A nanobody against the Ada metal-binding domain

The target, an Ada DNA repair metal-binding domain-containing protein, presents a chemically mixed surface. Exposed leucine, methionine and aromatic side chains lie among several arginines and an aspartate. A binder has to cover the greasy parts while accommodating polar groups that would otherwise be surrounded by water.

Target sequence: MSRPFLLLGPQGQPVQSTEPGTLGGHRQSRIYGRLDCPAALRAMARGGYVAHRVFFLDEATARSAGYRPCAVCMPGEYAKWKVQYSM

Starting nanobody: QVQLVESGGGLVQAGGSLRLSCAASGSTFPAIIMGWYRQAPGKQRDFLAVIDSRGNTIYADSVKGRFTISRDNAKNTAYLQMNSLKVEDTAVYYCAAEDRRELYYLYWGQGTQVTVSS

Backbone model:
């Protein structure tokens, strides 16, 4: 029996899932992005990043939890979010 | 549960080389990010190098040009090639890995001692 994955749900609460997260996030900045985001790698190098590292099943869940897309690894999604948010 | 097993530490003369290995076991998924850190007695743990699953790397300035991080995704193993070792490189060297099964958590190895004699 596989261990469940621990993700964040749509209200930002921890949830168990039978499927792995497809997106990563940073709890303090409220930014989500690709699992292999270059900005996440740089943050790991500085230390302390992992204490705030979270995972989401999908983009809809991350958005519902109040996270915005990363401008570095998801620039198209960020641009759409920024236009919508400023209107 | 993920376990990290470091190997390759030991005693080496200044100017010498060592290659450290860190094998991640107990996970069905490759680590997203793996890294190497070190801690000398009485000092804070220092960042050395990190590598992502696509092979992108970042190095601390103090080791750039002397140390090389690499990984083998099929073996879920990271390596640290250390060249031109100096007495100030003496420390316990730690491997670290991120795993998608845990929030807020970086797995750490137990450390391997590297001692550089002059």
């Amino acid at each position: 029996m596989s261990r469940p994955f621990l993700l964040l749900g749509p209200q930002g609460q921890p949830v168990q899932s039978t499927e792995p997260g497809t997106l990563g996030g940073h709890r303090q900045s409220r930014i989500y992005g690709r699992l292999d985001c270059p900005a996440a790698l740089r943050a790991m190098a500085r230390g302390g990043y992992v204490a705030h590292r979270v995972f989401f099943l999908d983009e809809a869940t991350a958005r519902s939890a109040g996270y915005r897309p990363c401008a570095v690894c998801m620039p198209g999604e960020y641009a759409k979010w920024k236009v919508q948010y400023s209107m | 549960q993920v376990q990290l097993v470091e190997s390759g530490g030991g005693l080496v003369q200044a100017g010498g080389s060592l290659r450290l290995s860190c094998a991640a076991s107990g996970s069905t998924f490759p680590a997203i990010i793996m890294g190497w850190y070190r801690q000398a007695p009485g000092k804070q743990r220092d960042f050395l190098a990190v590598i992502d699953s696509r092979g992108n790397t970042i190095y601390a300035d103090s080791v750039k040009g002397r140390f090389t991080i690499s990984r083998d995704n099929a073996k879920n193993t990271a390596y640290l090639q250390m060249n031109s070792l100096k007495v100030e490189d003496t420390a316990v060297y730690y491997c670290a890995a991120e795993d998608r099964r845990e929030l807020y958590y970086l797995y750490w190895g137990q450390g391997t001692q590297v001692t550089v004699s002059s």

Residues are numbered sequentially along each chain, without an antibody numbering scheme. Every structure and every gain or loss in binding below came from computation, and none was checked by experiment. Each mutant was built from the best design up to that point, called the parent, and compared with it. Replacements are always in the nanobody.

1. The first mutant was R100→V/R101→Q/E102→S, in CDR3. R100 had hydrogen-bonded to the backbone of target G21 and lain against L35 and F55, while R101 and E102 held target R3 through a backbone hydrogen bond and a salt bridge, respectively. The mutant ranked lower, and no reliable binding pose emerged. Removing several polar anchors together may have left the loop unsupported.

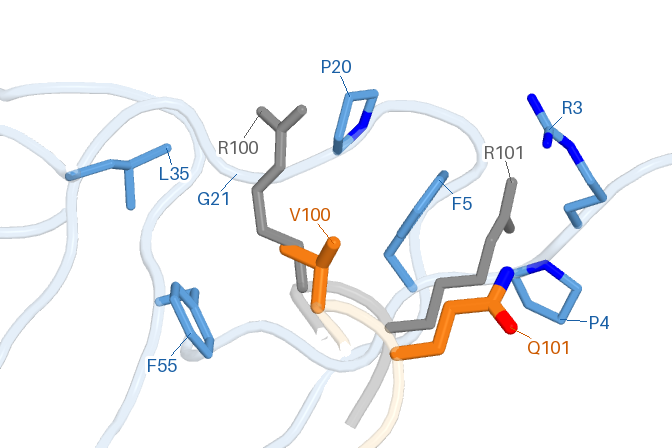
R101→Q and R100→V near target R3, F5, G21, L35 and F55, with old side chains gray, new ones orange and target residues blue. Only one of the repeated predictions is pictured each time, with dashes for its possible hydrogen bonds; a bond that most other predictions lack is treated as absent in the text.

2. D52→N changed a CDR2 aspartate that rested on target L41. Predicted affinity was higher, and this mutant became the parent. The asparagine kept that contact and added a hydrogen bond to the backbone of target D36. An amide can donate a hydrogen bond where a carboxylate cannot, and losing a negative charge near D36 probably helped too.

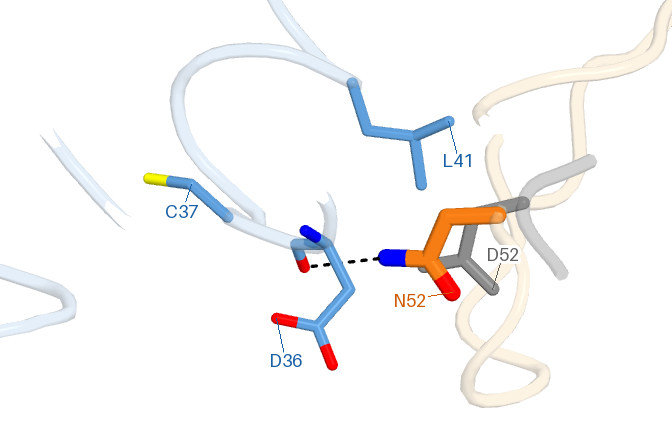
D52→N beside target D36, C37 and L41.

3. Next came E98→V/E102→D/Y104→G, in CDR3. E98 had touched target M44 and F55 and formed a salt bridge with R53, while E102 only grazed the target. Y104 had hydrogen-bonded to target R27 and R53 and lain along A51 to V54. The mutant was far superior by the score, and all three replacements were kept. The nanobody shifted: V98 met target Y49, G104 made only faint contact, and D102 made none that lasted. Binder I32, I33 and V50 gained target D36, A40 and M44, respectively. Shedding the old contacts perhaps allowed a better seat on the helix, though no single replacement can take the credit.

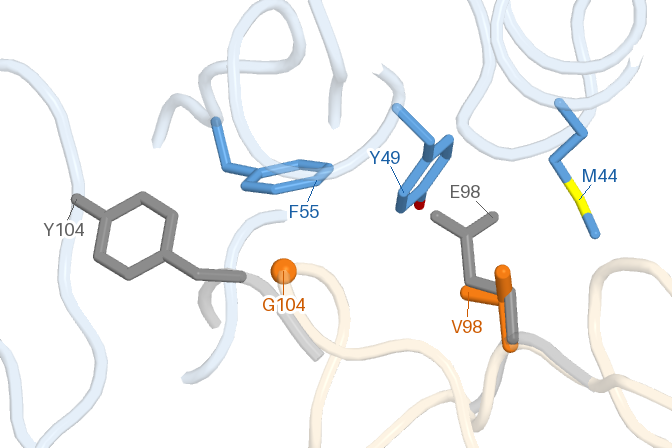
Y104→G and E98→V near target M44, Y49 and F55, with the old binder laid onto the new pose.

4. In S53→L/V98→E/D102→S, the outgoing CDR2 serine had hydrogen-bonded to target D36, V98 had touched target Y49, and D102 had no steady partner. This mutant ranked far lower. E98 regained its salt bridge with target R53, but L53 and S102 hardly reached the target. The pose moved, costing binder I33 its contact with A40 and binder Y37 its hydrogen bond to the M44 backbone. The salt bridge apparently did not make up for these losses.

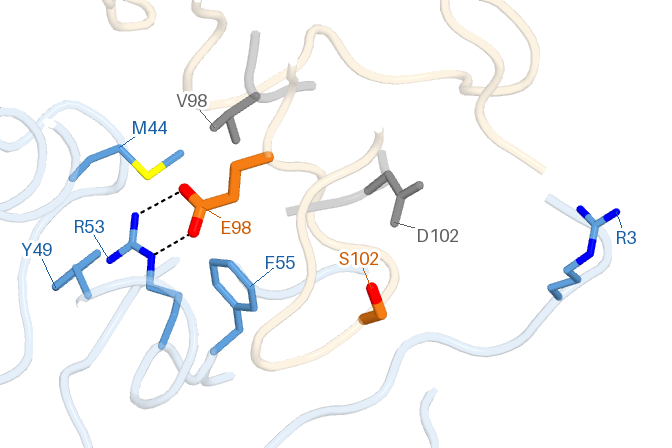
V98→E and D102→S with target R3, M44, Y49, R53 and F55.

5. R54→Y/D102→E/L106→I altered an arginine close to the like charge of target R34, an unengaged aspartate, and a CDR3 leucine on target M44 and Y49. The ranking was essentially unchanged, so the parent stayed. Y54 lay against target R34 and D36, E102 formed a salt bridge with R3, and I106 kept the leucine's partners while adding target V50. The contacts looked favorable and do not explain the lack of gain.

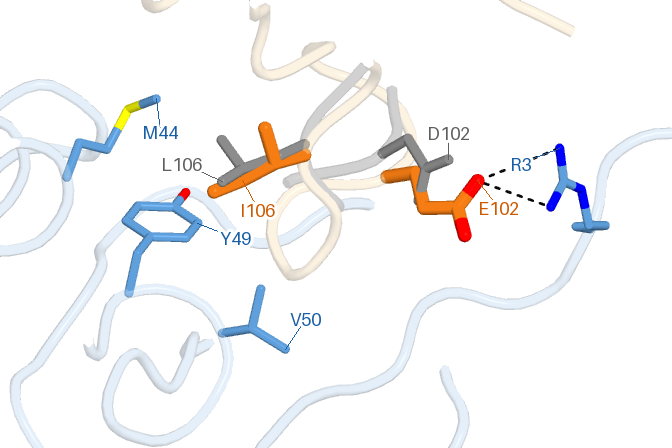
L106→I and D102→E near target R3, M44, Y49 and V50.

6. A96→Y replaced an alanine at the base of CDR3 that just brushed target M44. Predicted affinity was much lower, and the model found no convincing complex. There was probably no room for an aromatic ring there.

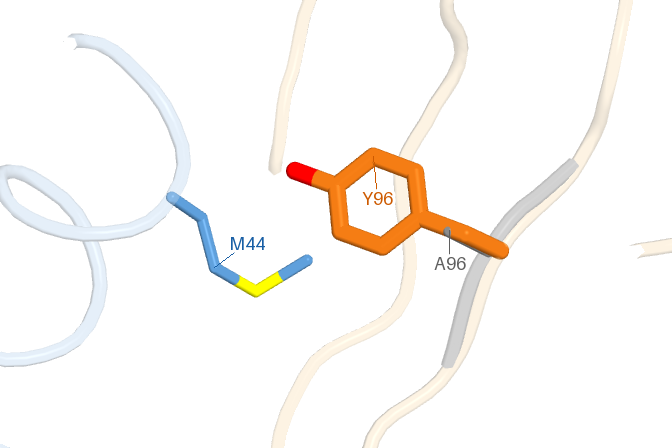
A96→Y beside target M44, overlaid on the parent's pose.

7. L103→I exchanged a CDR3 leucine for its isomer. The leucine had nestled against target G21, L35 and F55, with its backbone hydrogen-bonded to Y49. By the score, the mutant was far inferior. Isoleucine kept all those contacts, although binder L106 lost target Y49. Branching nearer the backbone may have strained the loop, but the contacts hardly account for so large a drop.

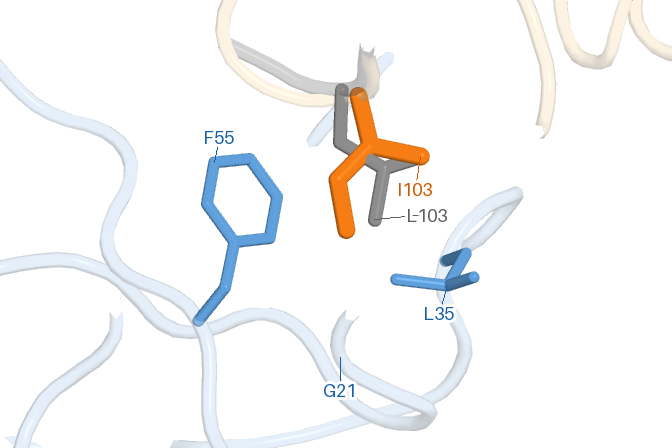
L103→I among target G21, L35 and F55.

8. I32→R/N52→M/R100→Y spanned all three CDRs. I32 had covered target L35 and D36, N52 had bonded to the D36 backbone, and R100 had bonded to the G21 backbone while touching P20 and L35. The mutant ranked far lower, with no dependable pose. Methionine cannot reproduce the amide's hydrogen bond, and a charge beside L35 may have been costly, but the effects could not be separated.

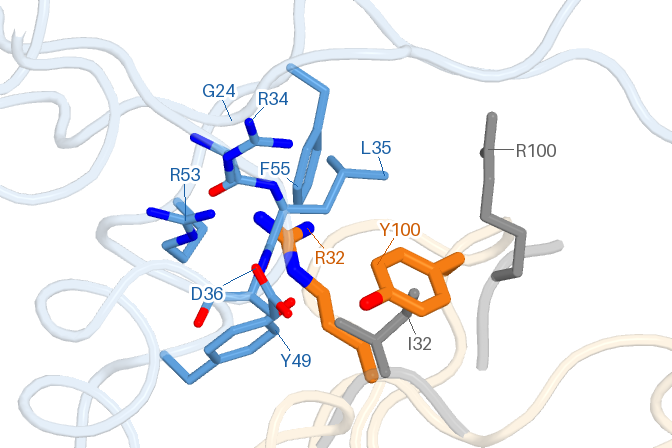
I32→R and R100→Y near target R34, L35, D36 and F55, overlaid on the parent's pose.

9. N52→I changed only the asparagine that bonded to the backbone of target D36 and touched L41. Predicted affinity came out much lower, and the binding mode was unresolved. With aspartate also inferior here, the position seemed to need a small, neutral hydrogen-bond donor.

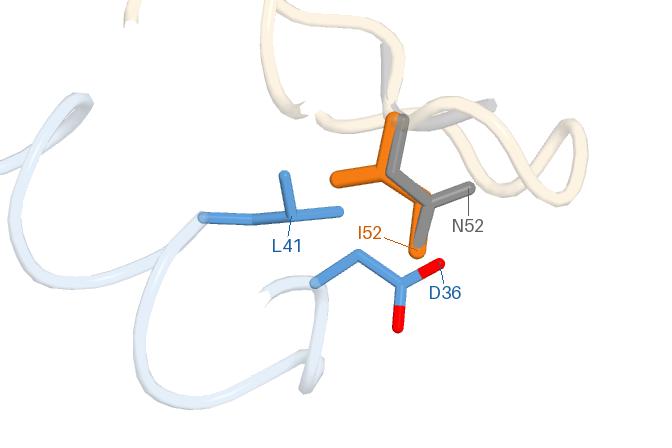
N52→I beside target D36 and L41, overlaid on the parent's pose.

10. V98→D/R101→A/G104→I followed. V98 had rested on target Y49, R101 had skimmed R3 and F5, and G104 had lightly touched target Y49, V50 and F55. The result was far inferior by the score and could not be placed with confidence. A carboxylate beside Y49 or new bulk at binder position 104 could each have disturbed the fit.

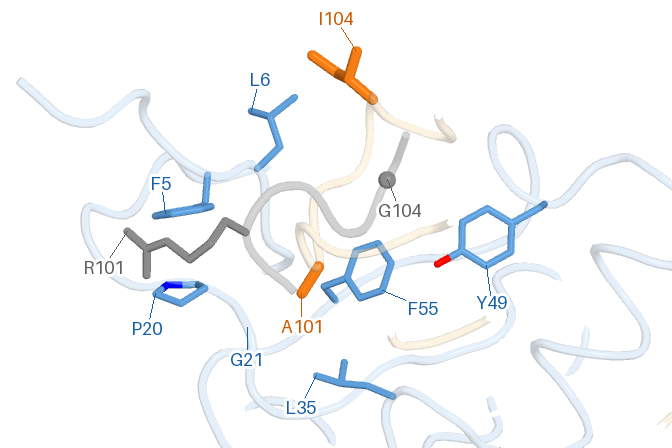
R101→A and G104→I near target F5, Y49 and F55, overlaid on the parent's pose.

11. F29→V/N56→T/Y105→E changed one residue in each CDR. F29 and Y105 had no steady target contact, and N56 barely reached target L41. This mutant ranked higher and became the parent, with all three replacements. T56 now sat against L41, E105 grazed target Y49 and V50, and V29 remained unengaged. Threonine's methyl group plausibly suited the leucine, although its contribution was not isolated.

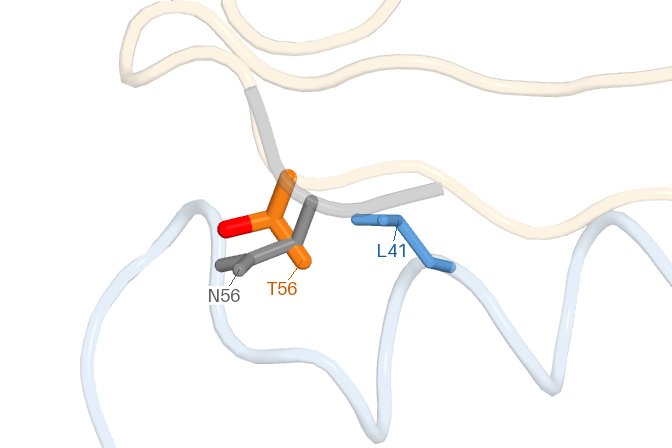
N56→T beside target L41.

12. T56→Y/I58→V/L106→Q involved three residues on the helical patch. T56 had touched target L41, I58 had touched L41 and R42, and L106 had covered M44 and Y49. Predicted affinity was far lower, and no trustworthy pose was found. A bulkier residue at 56, a shorter one at 58 and a polar one at 106 could each have spoiled the nonpolar fit.

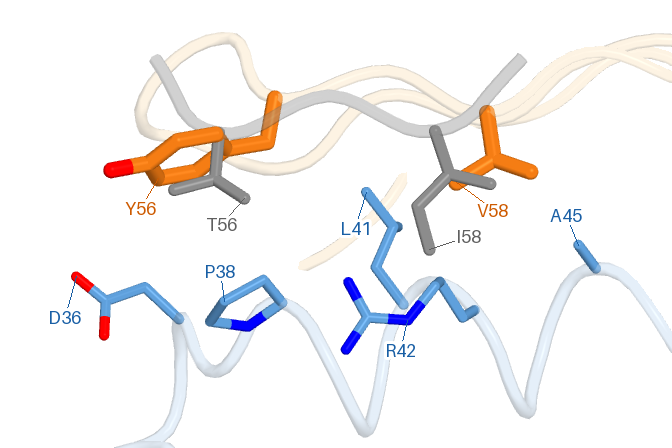
I58→V and T56→Y near target P38, L41, R42 and A45.

13. L106→W replaced the leucine on target M44 and Y49 by itself. It ranked much lower, without a credible pose. Isoleucine had been tolerated in mutant 5, so the indole was probably too large for a site suited to a medium aliphatic chain.

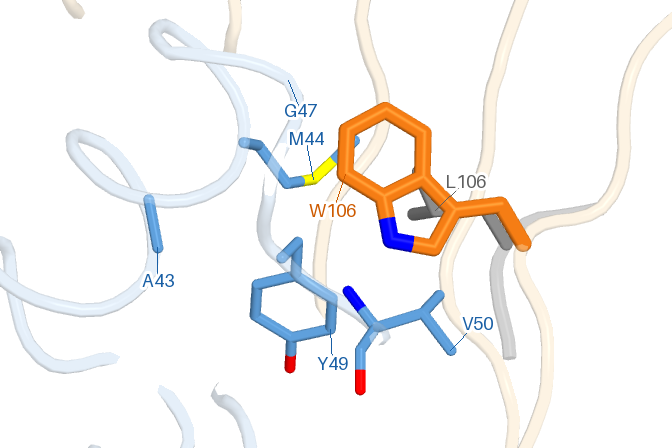
L106→W beside target M44, Y49 and V50.

14. In R54→K/R101→S/L103→I, the old residues had lain against target R34, target F5 and the target's G21, L35 and F55 cluster, respectively. The mutant was far inferior by the score, and its placement was uncertain. L103→I had been harmful alone, so little could be concluded about the other two replacements.

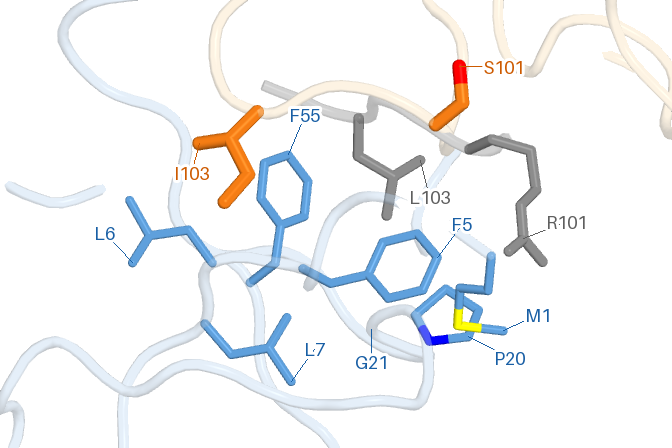
L103→I and R101→S near target F5, G21 and F55, overlaid on the parent's pose.

15. I32→L/I33→Q/G104→S altered two CDR1 isoleucines and the CDR3 glycine. I32 had touched target L35 and D36, I33 had fitted against A40, L41 and M44, and G104 had made only slight contact. Predicted affinity was much lower, with no well-defined complex. Putting a polar amide against three nonpolar side chains was a likely cause, though it was not tested alone.

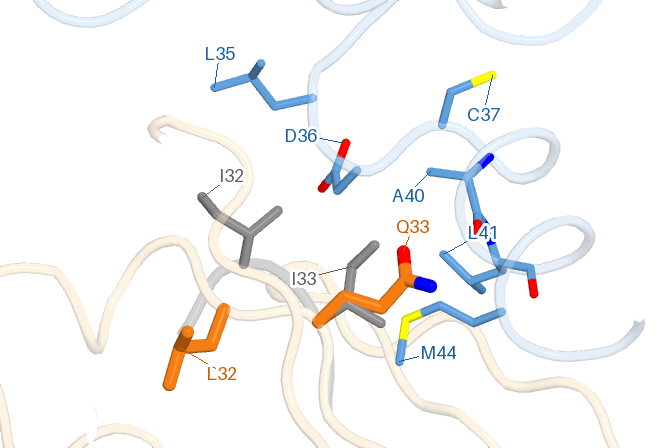
I33→Q and I32→L near target L35, D36, A40, L41 and M44, overlaid on the parent's pose.

16. T56→N/V98→E/G104→Y restored three starting residues. T56 had been on target L41, V98 on Y49, and G104 at the edge of contact. The mutant ranked far lower. E98 and Y104 both re-engaged target R53, and N56 drew away from L41. As in mutant 4, which also carried E98, the pose shifted and the binder lost its I32 contact with D36, its I33 contact with A40 and its Y37 bond to M44. Gripping R53 seemed to compete with sitting well on the helix.

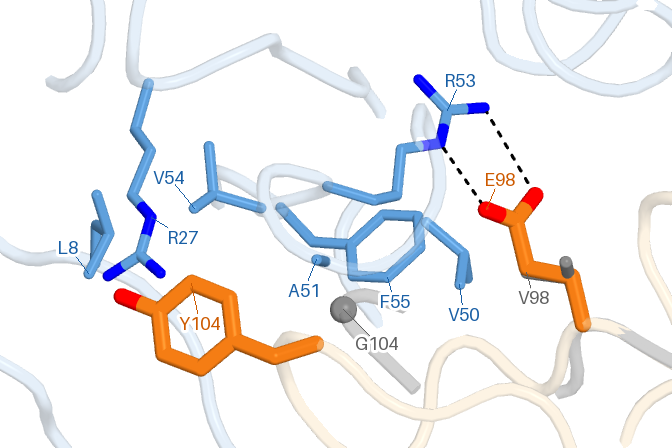
G104→Y and V98→E near target R27, R53, V54 and F55, with the old binder laid onto the new pose.

17. R54→N/R100→W/L103→I removed the arginine beside target R34, the arginine bonded to the G21 backbone, and the leucine on G21, L35 and F55. By the score it was far inferior, and no reliable pose appeared. Losing the G21 bond may have contributed, but L103→I again obscured the other effects.

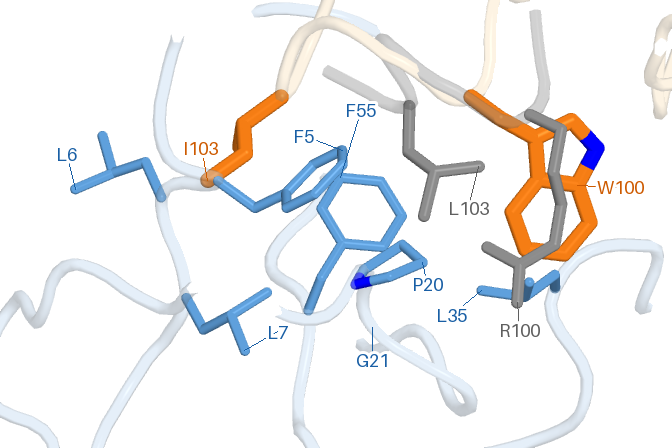
L103→I and R100→W near target P20, G21, L35 and F55, overlaid on the parent's pose.

18. I58→E put an acid in place of the CDR2 isoleucine on target L41 and R42. Predicted affinity was far lower. The glutamate still touched L41 and formed a salt bridge with R42, while binder R54 lost contact with target R34. An exposed ion pair probably could not repay the cost of replacing hydrocarbon with charge next to the leucine.

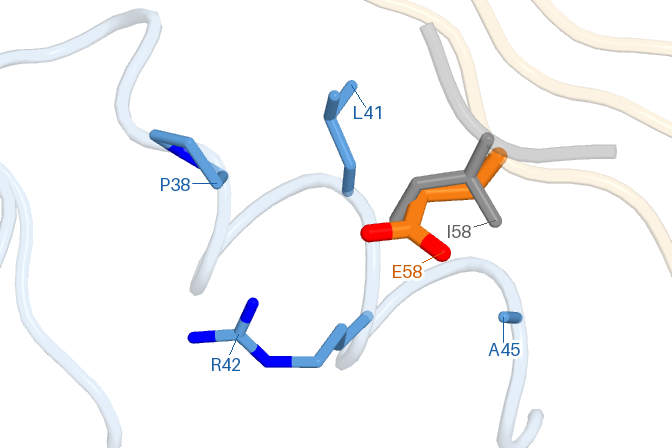
I58→E with target P38, L41, R42 and A45.

19. I58→A/V98→P/G104→Q changed the isoleucine on target L41 and R42, the valine on Y49, and the lightly touching glycine. It ranked much lower and lacked a convincing pose. Alanine would cover less of L41, while proline and glutamine may have reshaped CDR3.

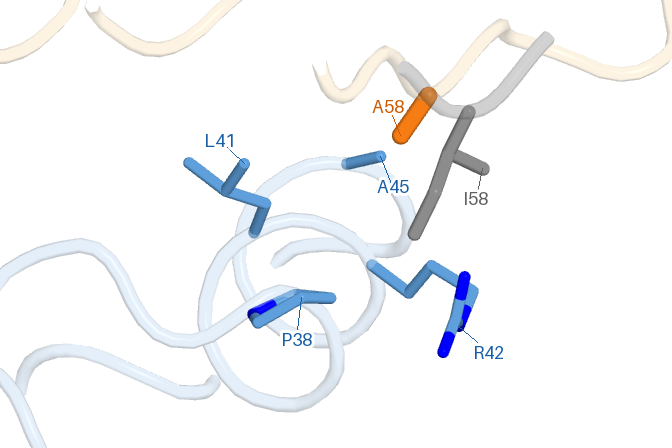
I58→A with target P38, L41, R42 and A45.

The best design overall was mutant 11, which ranked far higher than the start and had a confidently predicted interface. It carried F29→V/D52→N/N56→T/E98→V/E102→D/Y104→G/Y105→E.

Final nanobody: QVQLVESGGGLVQAGGSLRLSCAASGSTVPAIIMGWYRQAPGKQRDFLAVINSRGTTIYADSVKGRFTISRDNAKNTAYLQMNSLKVEDTAVYYCAAVDRRDLGELYWGQGTQVTVSS

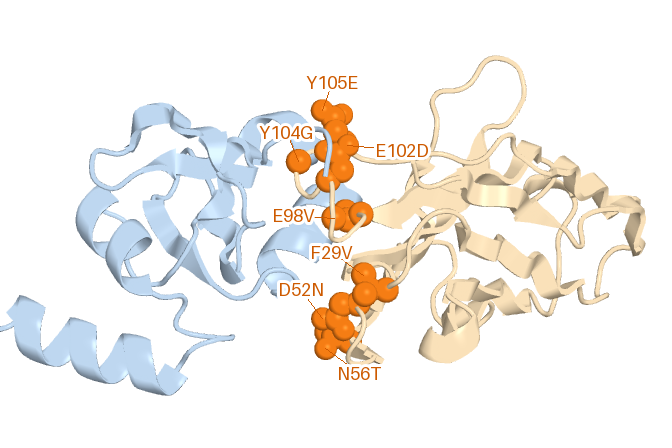
The final complex, with the target pale blue, the binder pale orange and side chains that differ from the start as orange spheres.

Against this target, the predictions favored close nonpolar cover of L41, M44 and Y49. Binder I33, V50, T56 and I58 surrounded L41, while V98 and L106 met Y49, with L106 also on M44. From the framework, binder F47 touched target A45 and Y37 bonded to the M44 backbone. Binder I32 and L103 covered target L35, and position 103 preferred leucine to isoleucine.

The favored polar contacts were hydrogen bonds, from binder N52 and S53 to target D36 and from binder R100 to the G21 backbone. The case for a neutral amide at 52 was the clearest, since single replacements supported it. Valine at 98 and glycine at 104 were favored too, but were only tested alongside other changes.

The predictions argued against large aromatics at binder positions 96 and 106, and against acids at 52, 58 and probably 98. No mutant that added a salt bridge to target R3, R42 or R53 ranked higher, so the modelled preference was for a snug fit on the helix, held by well-placed hydrogen bonds, over extra charge pairs.